# Side-chain swaps in a nanobody against a streptococcal acetyltransferase

The target, an acetyltransferase from Streptococcus: MDKQAHSENQITLLALLNDEIAGIVNITADQRKRVQHIGDLFIVIGKKYWNNGLGSLLLEEVVEWAQASGILRRLQLTVQTRNQAAVHLYQKNGFVIEGRQDRGAYIEEGKFIDVYLMGRLID

The starting nanobody, numbered sequentially like the target: QVQLQESGGGLVQAGGSLRLSCAASGNTSALDVAGWYRQAPGKEREFVAAILFGDSTVYADSVKGRFTISRDNAKNTVYLQMNSLKPEDTAVYYCASIIDGYWGQGTQVTVSS

This is the structural model for those sequences.
């Protein structure tokens, strides 16, 4: 696990397997004081590494980092509504669905997908 | 099927610059999460830089401040701007689609002292 803390409220974790990135989790955040407590969470797992628990491991690690930050009080993310495995993983980690955006993302060939907006408070 | 094609490698003197390009064909989302890796002779392949959704970037410590990854979505192309090159940057540089696991064939970068 390679960690890059970019600031008190921003981090990237890299999982390296077989000399390649197998997964990434990233928190970005605004530096303005009114909103610096909000982290935007992004997780990606390379397809050949799916279904081996890596996503859960990265999410748990980054949530622990955020809890220890002393500055982050909210994490938020967007997830495809069709990706129910990811939705359930986030829910197990204290995220709740706060909204839905139909056509929230473009995929290929003129098709759109719906997304959930999910958030978790940190106290 | 996605094809990744690197270009822009070559021979350069220490302190010089090169810009690598990685063009994807077939799948316009292949470079949504993209990275550059390098492999020097006799060494394991190592991570260099990645660009994520929303254009967040991450760099290996050895290249931070000297290399910049960027993306042109209209051209379905990812770039690696390499400045202040050192002999230890000599390697074959590979572009990768991190989510899909596609790799290019690599482009040689040689930095002479």

All structures and binding effects here, however plausible, are computed rather than measured.

## CDR2 and its neighbouring loops

What does L52K+Y59K do to the starting nanobody, our first baseline? The binder's L52 rests against target I24, N26 and F42, and Y59 makes a backbone hydrogen bond to target Q4.

The predicted loss is large, and no reliable binding mode emerges. A charged lysine probably suits the largely nonpolar surface under position 52 poorly, though either swap could be responsible.

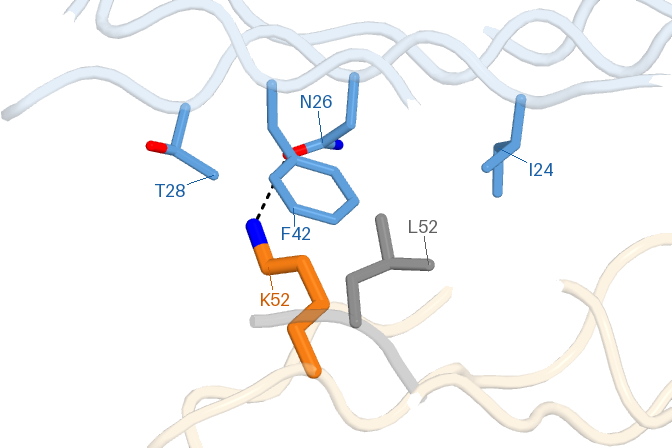
L52K near target I24, N26, T28 and F42, with the old side chain gray, the new one orange and target residues blue. In every panel, a dashed line is a polar contact in that particular model; a bond that most other predictions lack is treated as absent in the text.

How does V33I+Y59L+I99M compare? V33 touches target F42, and Y59 bonds to target Q4. In CDR3, I99 contacts target V44 and K47 and forms a backbone-to-backbone hydrogen bond with K47.

The modelled interface deteriorates. I33 adds target V44 and both backbone bonds survive, but M99 no longer nestles against K47. These small differences do not single out a cause.

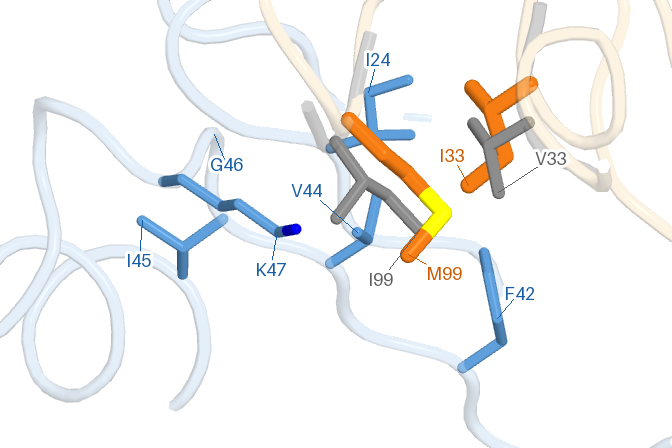
I99M and V33I beside target I24, F42 and V44 through K47.

What about V58A+I99N? V58 lies against target T12 and L14, while I99 holds target V44 and K47.

Predicted affinity is essentially unchanged, so the baseline stays. A58 keeps only L14, and N99 merely grazes target V44 through K47, without the backbone bond. The binder's V33 picks up V44, which may compensate.

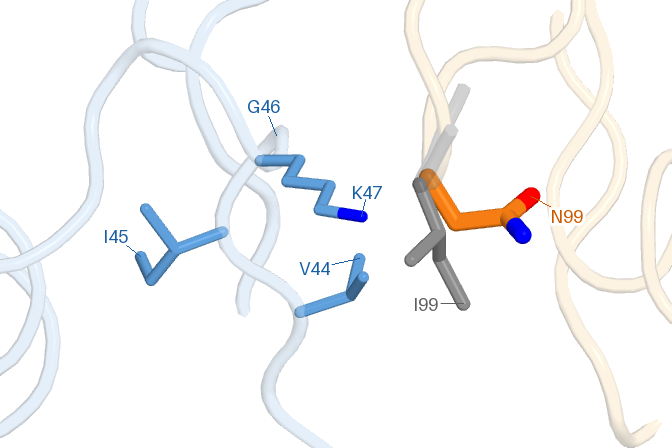
I99N alongside target V44, I45, G46 and K47.

What follows from V33I+I99V, which lengthens the side chain touching target F42 and shortens the one against target V44 and K47?

The modelled interface holds level, and neither swap is kept. I33 reaches V44 as well as F42, and V99 preserves the isoleucine's contacts, backbone bond included. Valine appears large enough for this spot.

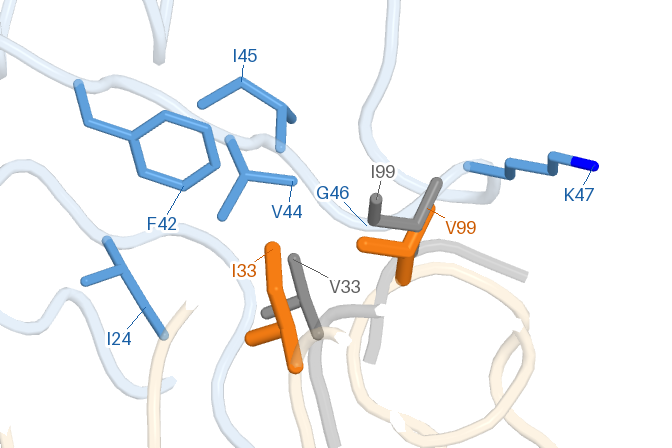
I99V and V33I with target I24, F42 and V44 through K47.

What happens with L52N alone, at the leucine that spans target I24, N26 and F42?

This swap is expected to reduce affinity sharply, and the nanobody finds no dependable placement. Asparagine is close to leucine in size but polar, so the likely problem is an amide where I24 and F42 favor hydrocarbon.

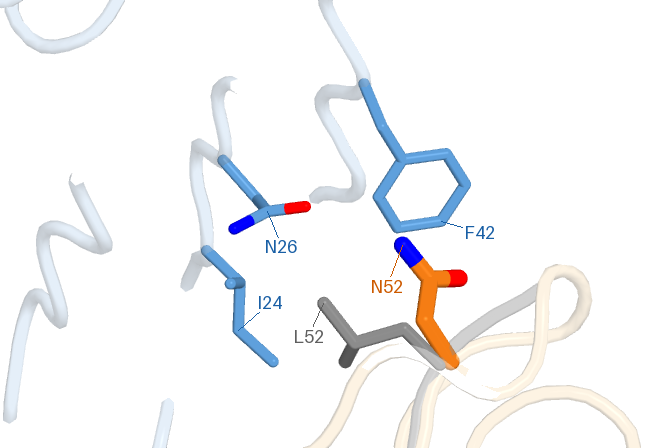
L52N, superposed on the baseline, near target I24, N26 and F42.

How does N27G+L52F fare? N27, in CDR1, has no lasting contact with the target, whereas L52 meets target I24, N26 and F42.

The modelled interface deteriorates badly, leaving the binding mode uncertain. Phenylalanine is nonpolar, but its ring may be too bulky here. An effect of glycine on CDR1 cannot be separated out in this design.

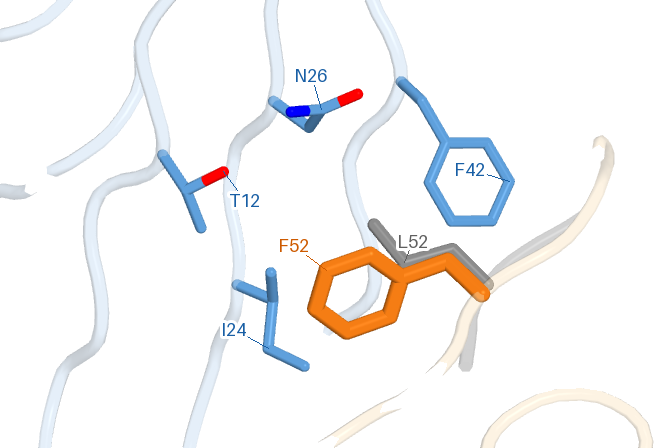
L52F among target T12, I24, N26 and F42.

What is the effect of F53R+Y59R? F53 leans on target F42, and Y59 has its backbone bond to target Q4.

The result is a large predicted loss, with no trustworthy complex. Arginine may be a poor substitute for a nonpolar partner of F42, but the second arginine could also contribute.

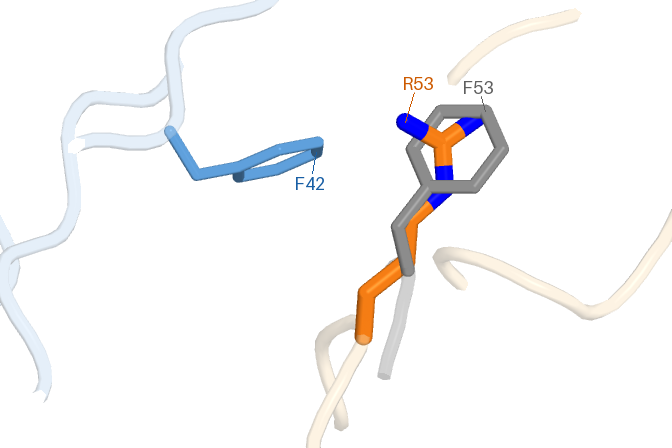
F53R next to target F42.

Where does S56R+I98F lead? S56 only brushes target N26 and T28, while I98, in CDR3, sits against target I21 and I24.

The pair is expected to reduce affinity, and the nanobody's position becomes uncertain. Both replacements are bigger, so crowding is plausible at either site. The starting sequence remains the baseline.

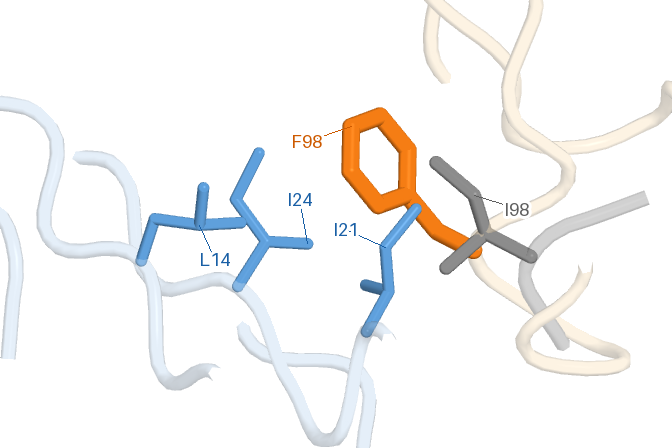
I98F near target L14, I21 and I24.

## The backbone bonds and the patch around target N26

What comes of Y59A+I99V? Y59 bonds to target Q4 through its backbone, and I99 both touches target V44 and K47 and bonds to K47's backbone.

The modelled interface improves, and this design becomes the baseline. A59 and V99 retain all those contacts, which makes sense for the bonds, since main-chain atoms supply them. Elsewhere, the binder's R45 gains a salt bridge to target E20. That may help, but neither swap can be credited alone.

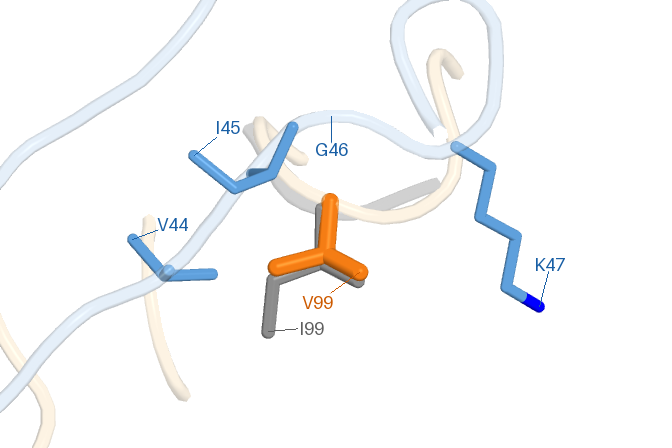
I99V beside target V44, I45, G46 and K47.

On this baseline, what does L52F do by itself, replacing the leucine against target I24, N26 and F42?

It brings a large predicted loss and no convincing binding mode. The ring is thus enough to do the damage without N27G, suggesting that the site selects for shape as well as hydrophobicity.

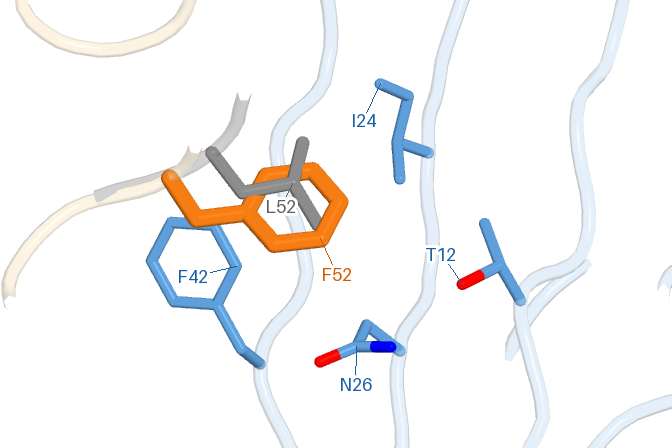
L52F with target T12, I24, N26 and F42.

And G54N, at a CDR2 glycine with no consistent target contact?

This swap is expected to enhance affinity and joins the baseline. N54 hydrogen-bonds to target N26, and the binder's S56 now does too. An amide can both donate and accept hydrogen bonds, so it probably suits this polar spot beside the hydrophobic patch.

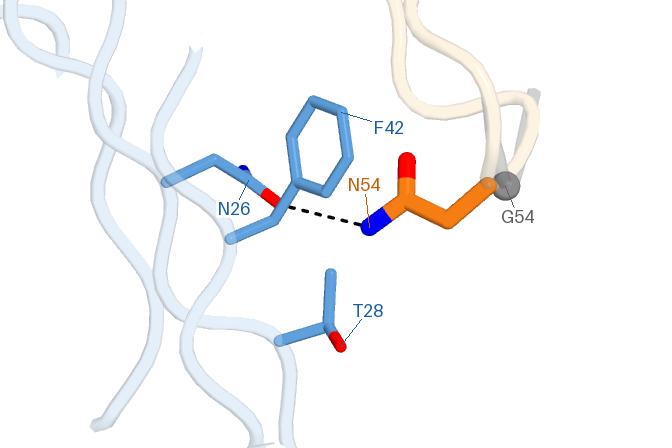
G54N near target N26, T28 and F42.

How does L52N+I98L compare? L52 covers target I24, N26 and F42, and in this baseline I98 rests on target I21.

The modelled interface deteriorates severely as the nanobody shifts. N52 keeps only F42, and L98 just skims target V44 and G46. In the framework, Y37 loses target E20 and its bond to the backbone of target I21, while F47 moves from target L14 to I24. New contacts, including binder A50 with target F42, apparently cannot compensate. Given its earlier result alone, L52N is the likelier cause.

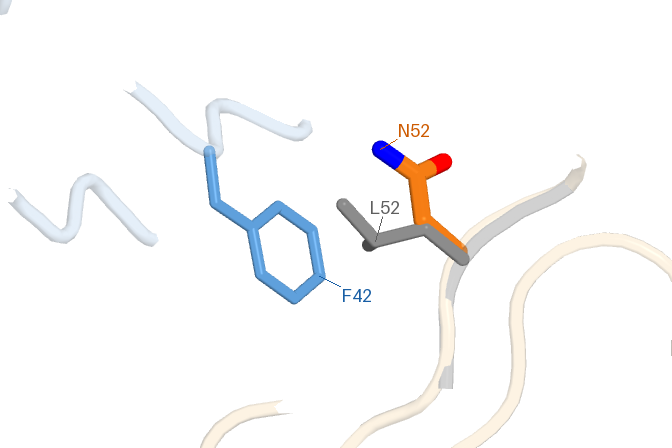
L52N and target F42, with the baseline superposed on the variant.

## The rim of the interface and the patch around target F42

What does G101D change, at a CDR3 glycine that makes no regular contact with the target?

There is no appreciable predicted gain or loss, and the swap is set aside. D101 touches target K48 and forms a salt bridge with it, but also lies near the negative target E20. Attraction and repulsion may roughly cancel.

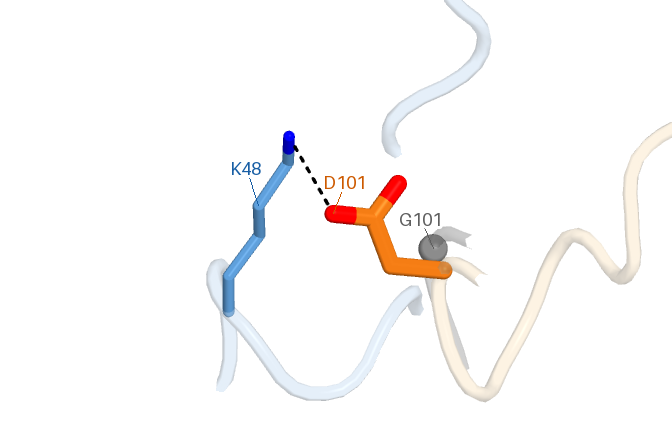
G101D beside target K48.

What about L52F+S56D? L52 contacts target I24, N26 and F42, and S56 hydrogen-bonds to that same N26.

The pair is expected to reduce affinity greatly, and no well-defined complex results. L52F alone had a similar effect, so this says little about aspartate at position 56.

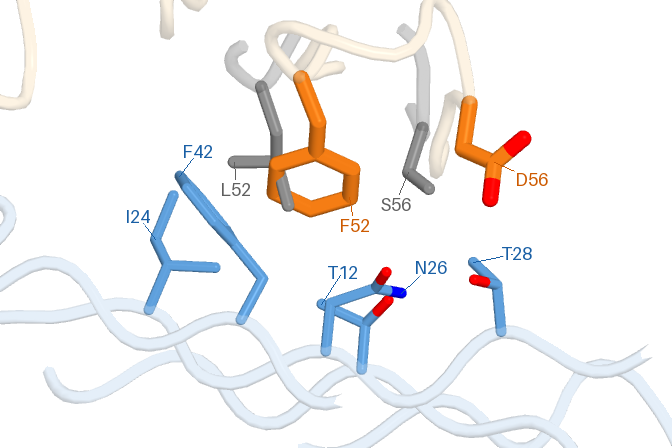
L52F and S56D near target T12, I24, N26, T28 and F42.

What results from L52N+N54T+A59N? The outgoing residues supply the contacts with target I24, N26 and F42, a hydrogen bond to N26, and the backbone bond to target Q4, respectively.

The predicted loss is large, and the nanobody settles in a different position. N52 retains only F42, T54 grazes target T78, and N59 loses contact. Binder V33 leaves target F42, and Y37 again gives up target E20 and its backbone bond to I21. The resemblance to L52N+I98L points toward position 52, without clearing the other swaps.

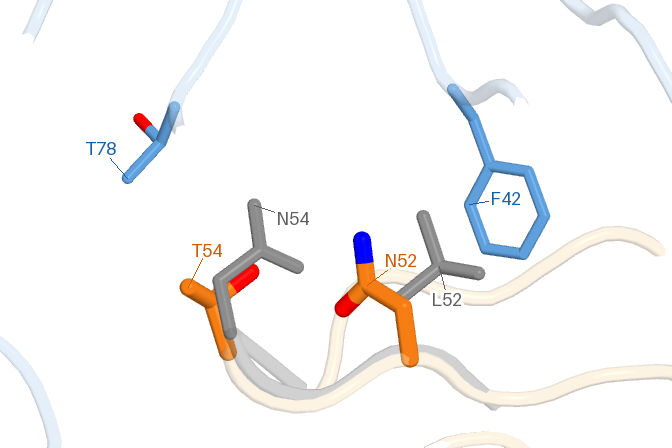
L52N and N54T with target F42 and T78, the baseline superposed on the variant.

What does S29H do in CDR1, where the serine has no persistent partner on the target?

Predicted affinity stays about the same, and the baseline stands. H29 touches target I107 and hydrogen-bonds to its backbone. Perhaps a bond at this edge does little more than replace one to water.

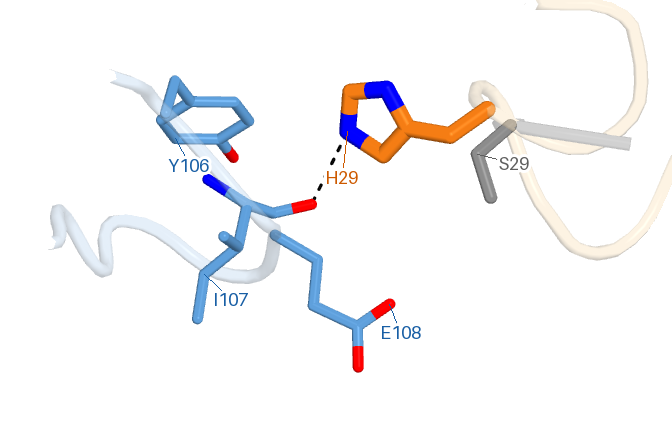
S29H near target Y106, I107 and E108.

How does F53P+A59Y+I98V fare? F53 touches target F42, A59 makes the backbone bond to target Q4, and I98 contacts target I21.

The modelled interface improves, and all three swaps are kept. Each new residue preserves its predecessor's contact. In the framework, Y37 gains contact with target I21 and R45 bonds to the backbone of target N18 and D19, while S56 in CDR2 loses its bond to target N26. Proline may stiffen CDR2 and the smaller side chains may allow a closer fit, but no swap is isolated.

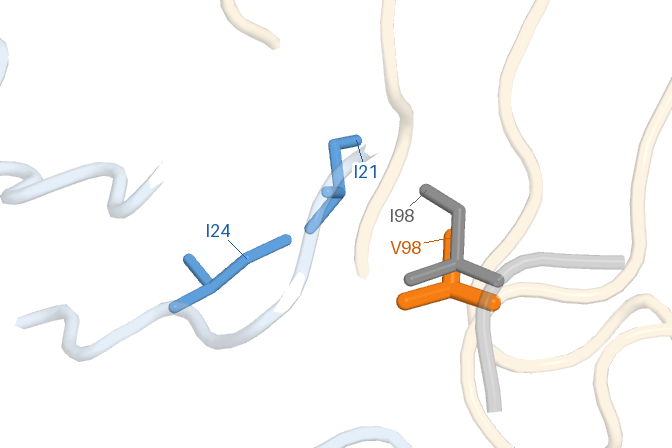
I98V beside target I21 and I24.

## The whole interface

That design is the best overall, with a large predicted gain over the start and a confidently modelled interface. With Y59 restored, it carries F53P+G54N+I98V+I99V.

Its sequence is: QVQLQESGGGLVQAGGSLRLSCAASGNTSALDVAGWYRQAPGKEREFVAAILPNDSTVYADSVKGRFTISRDNAKNTVYLQMNSLKPEDTAVYYCASVVDGYWGQGTQVTVSS

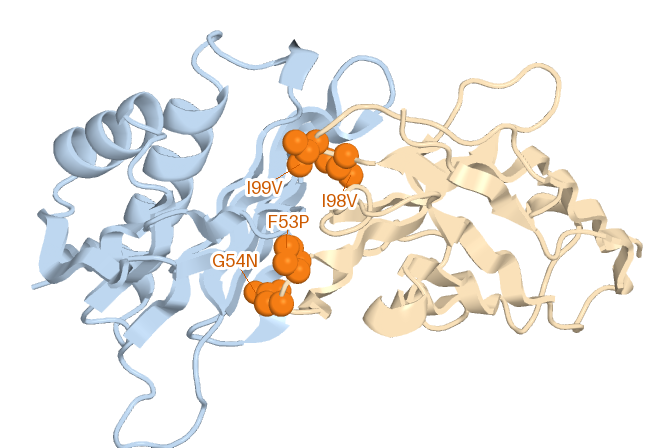
The final complex, with the target pale blue, the binder pale orange and side chains that differ from the start as orange spheres.

The predictions favor leucine at binder position 52, against target I24, N26 and F42. Every design with lysine, asparagine or phenylalanine there shows a large predicted loss. Nearby, they favor asparagine at 54 to bond with target N26, the only swap that gives a predicted gain by itself.

Compact nonpolar side chains serve around this centre: V33 and P53 against target F42, V98 against target I21, and V99 against target V44 and K47. Position 59 bonds to target Q4 through its backbone and accommodates both alanine and tyrosine.

The framework and D100 also carry the modelled interface, although no swap tests them. Aromatic Y37, F47 and W103 cover target L14, L16, E20 and I21, R45 bonds to the backbone of target N18 and D19, and D100 pairs with target K47.

Beyond leaving L52 alone, the predictions argue for caution with long, positively charged side chains in CDR2 and a bulky ring at 98, though these appear only in combinations. Extra contacts at positions 29 and 101 bring no clear predicted gain.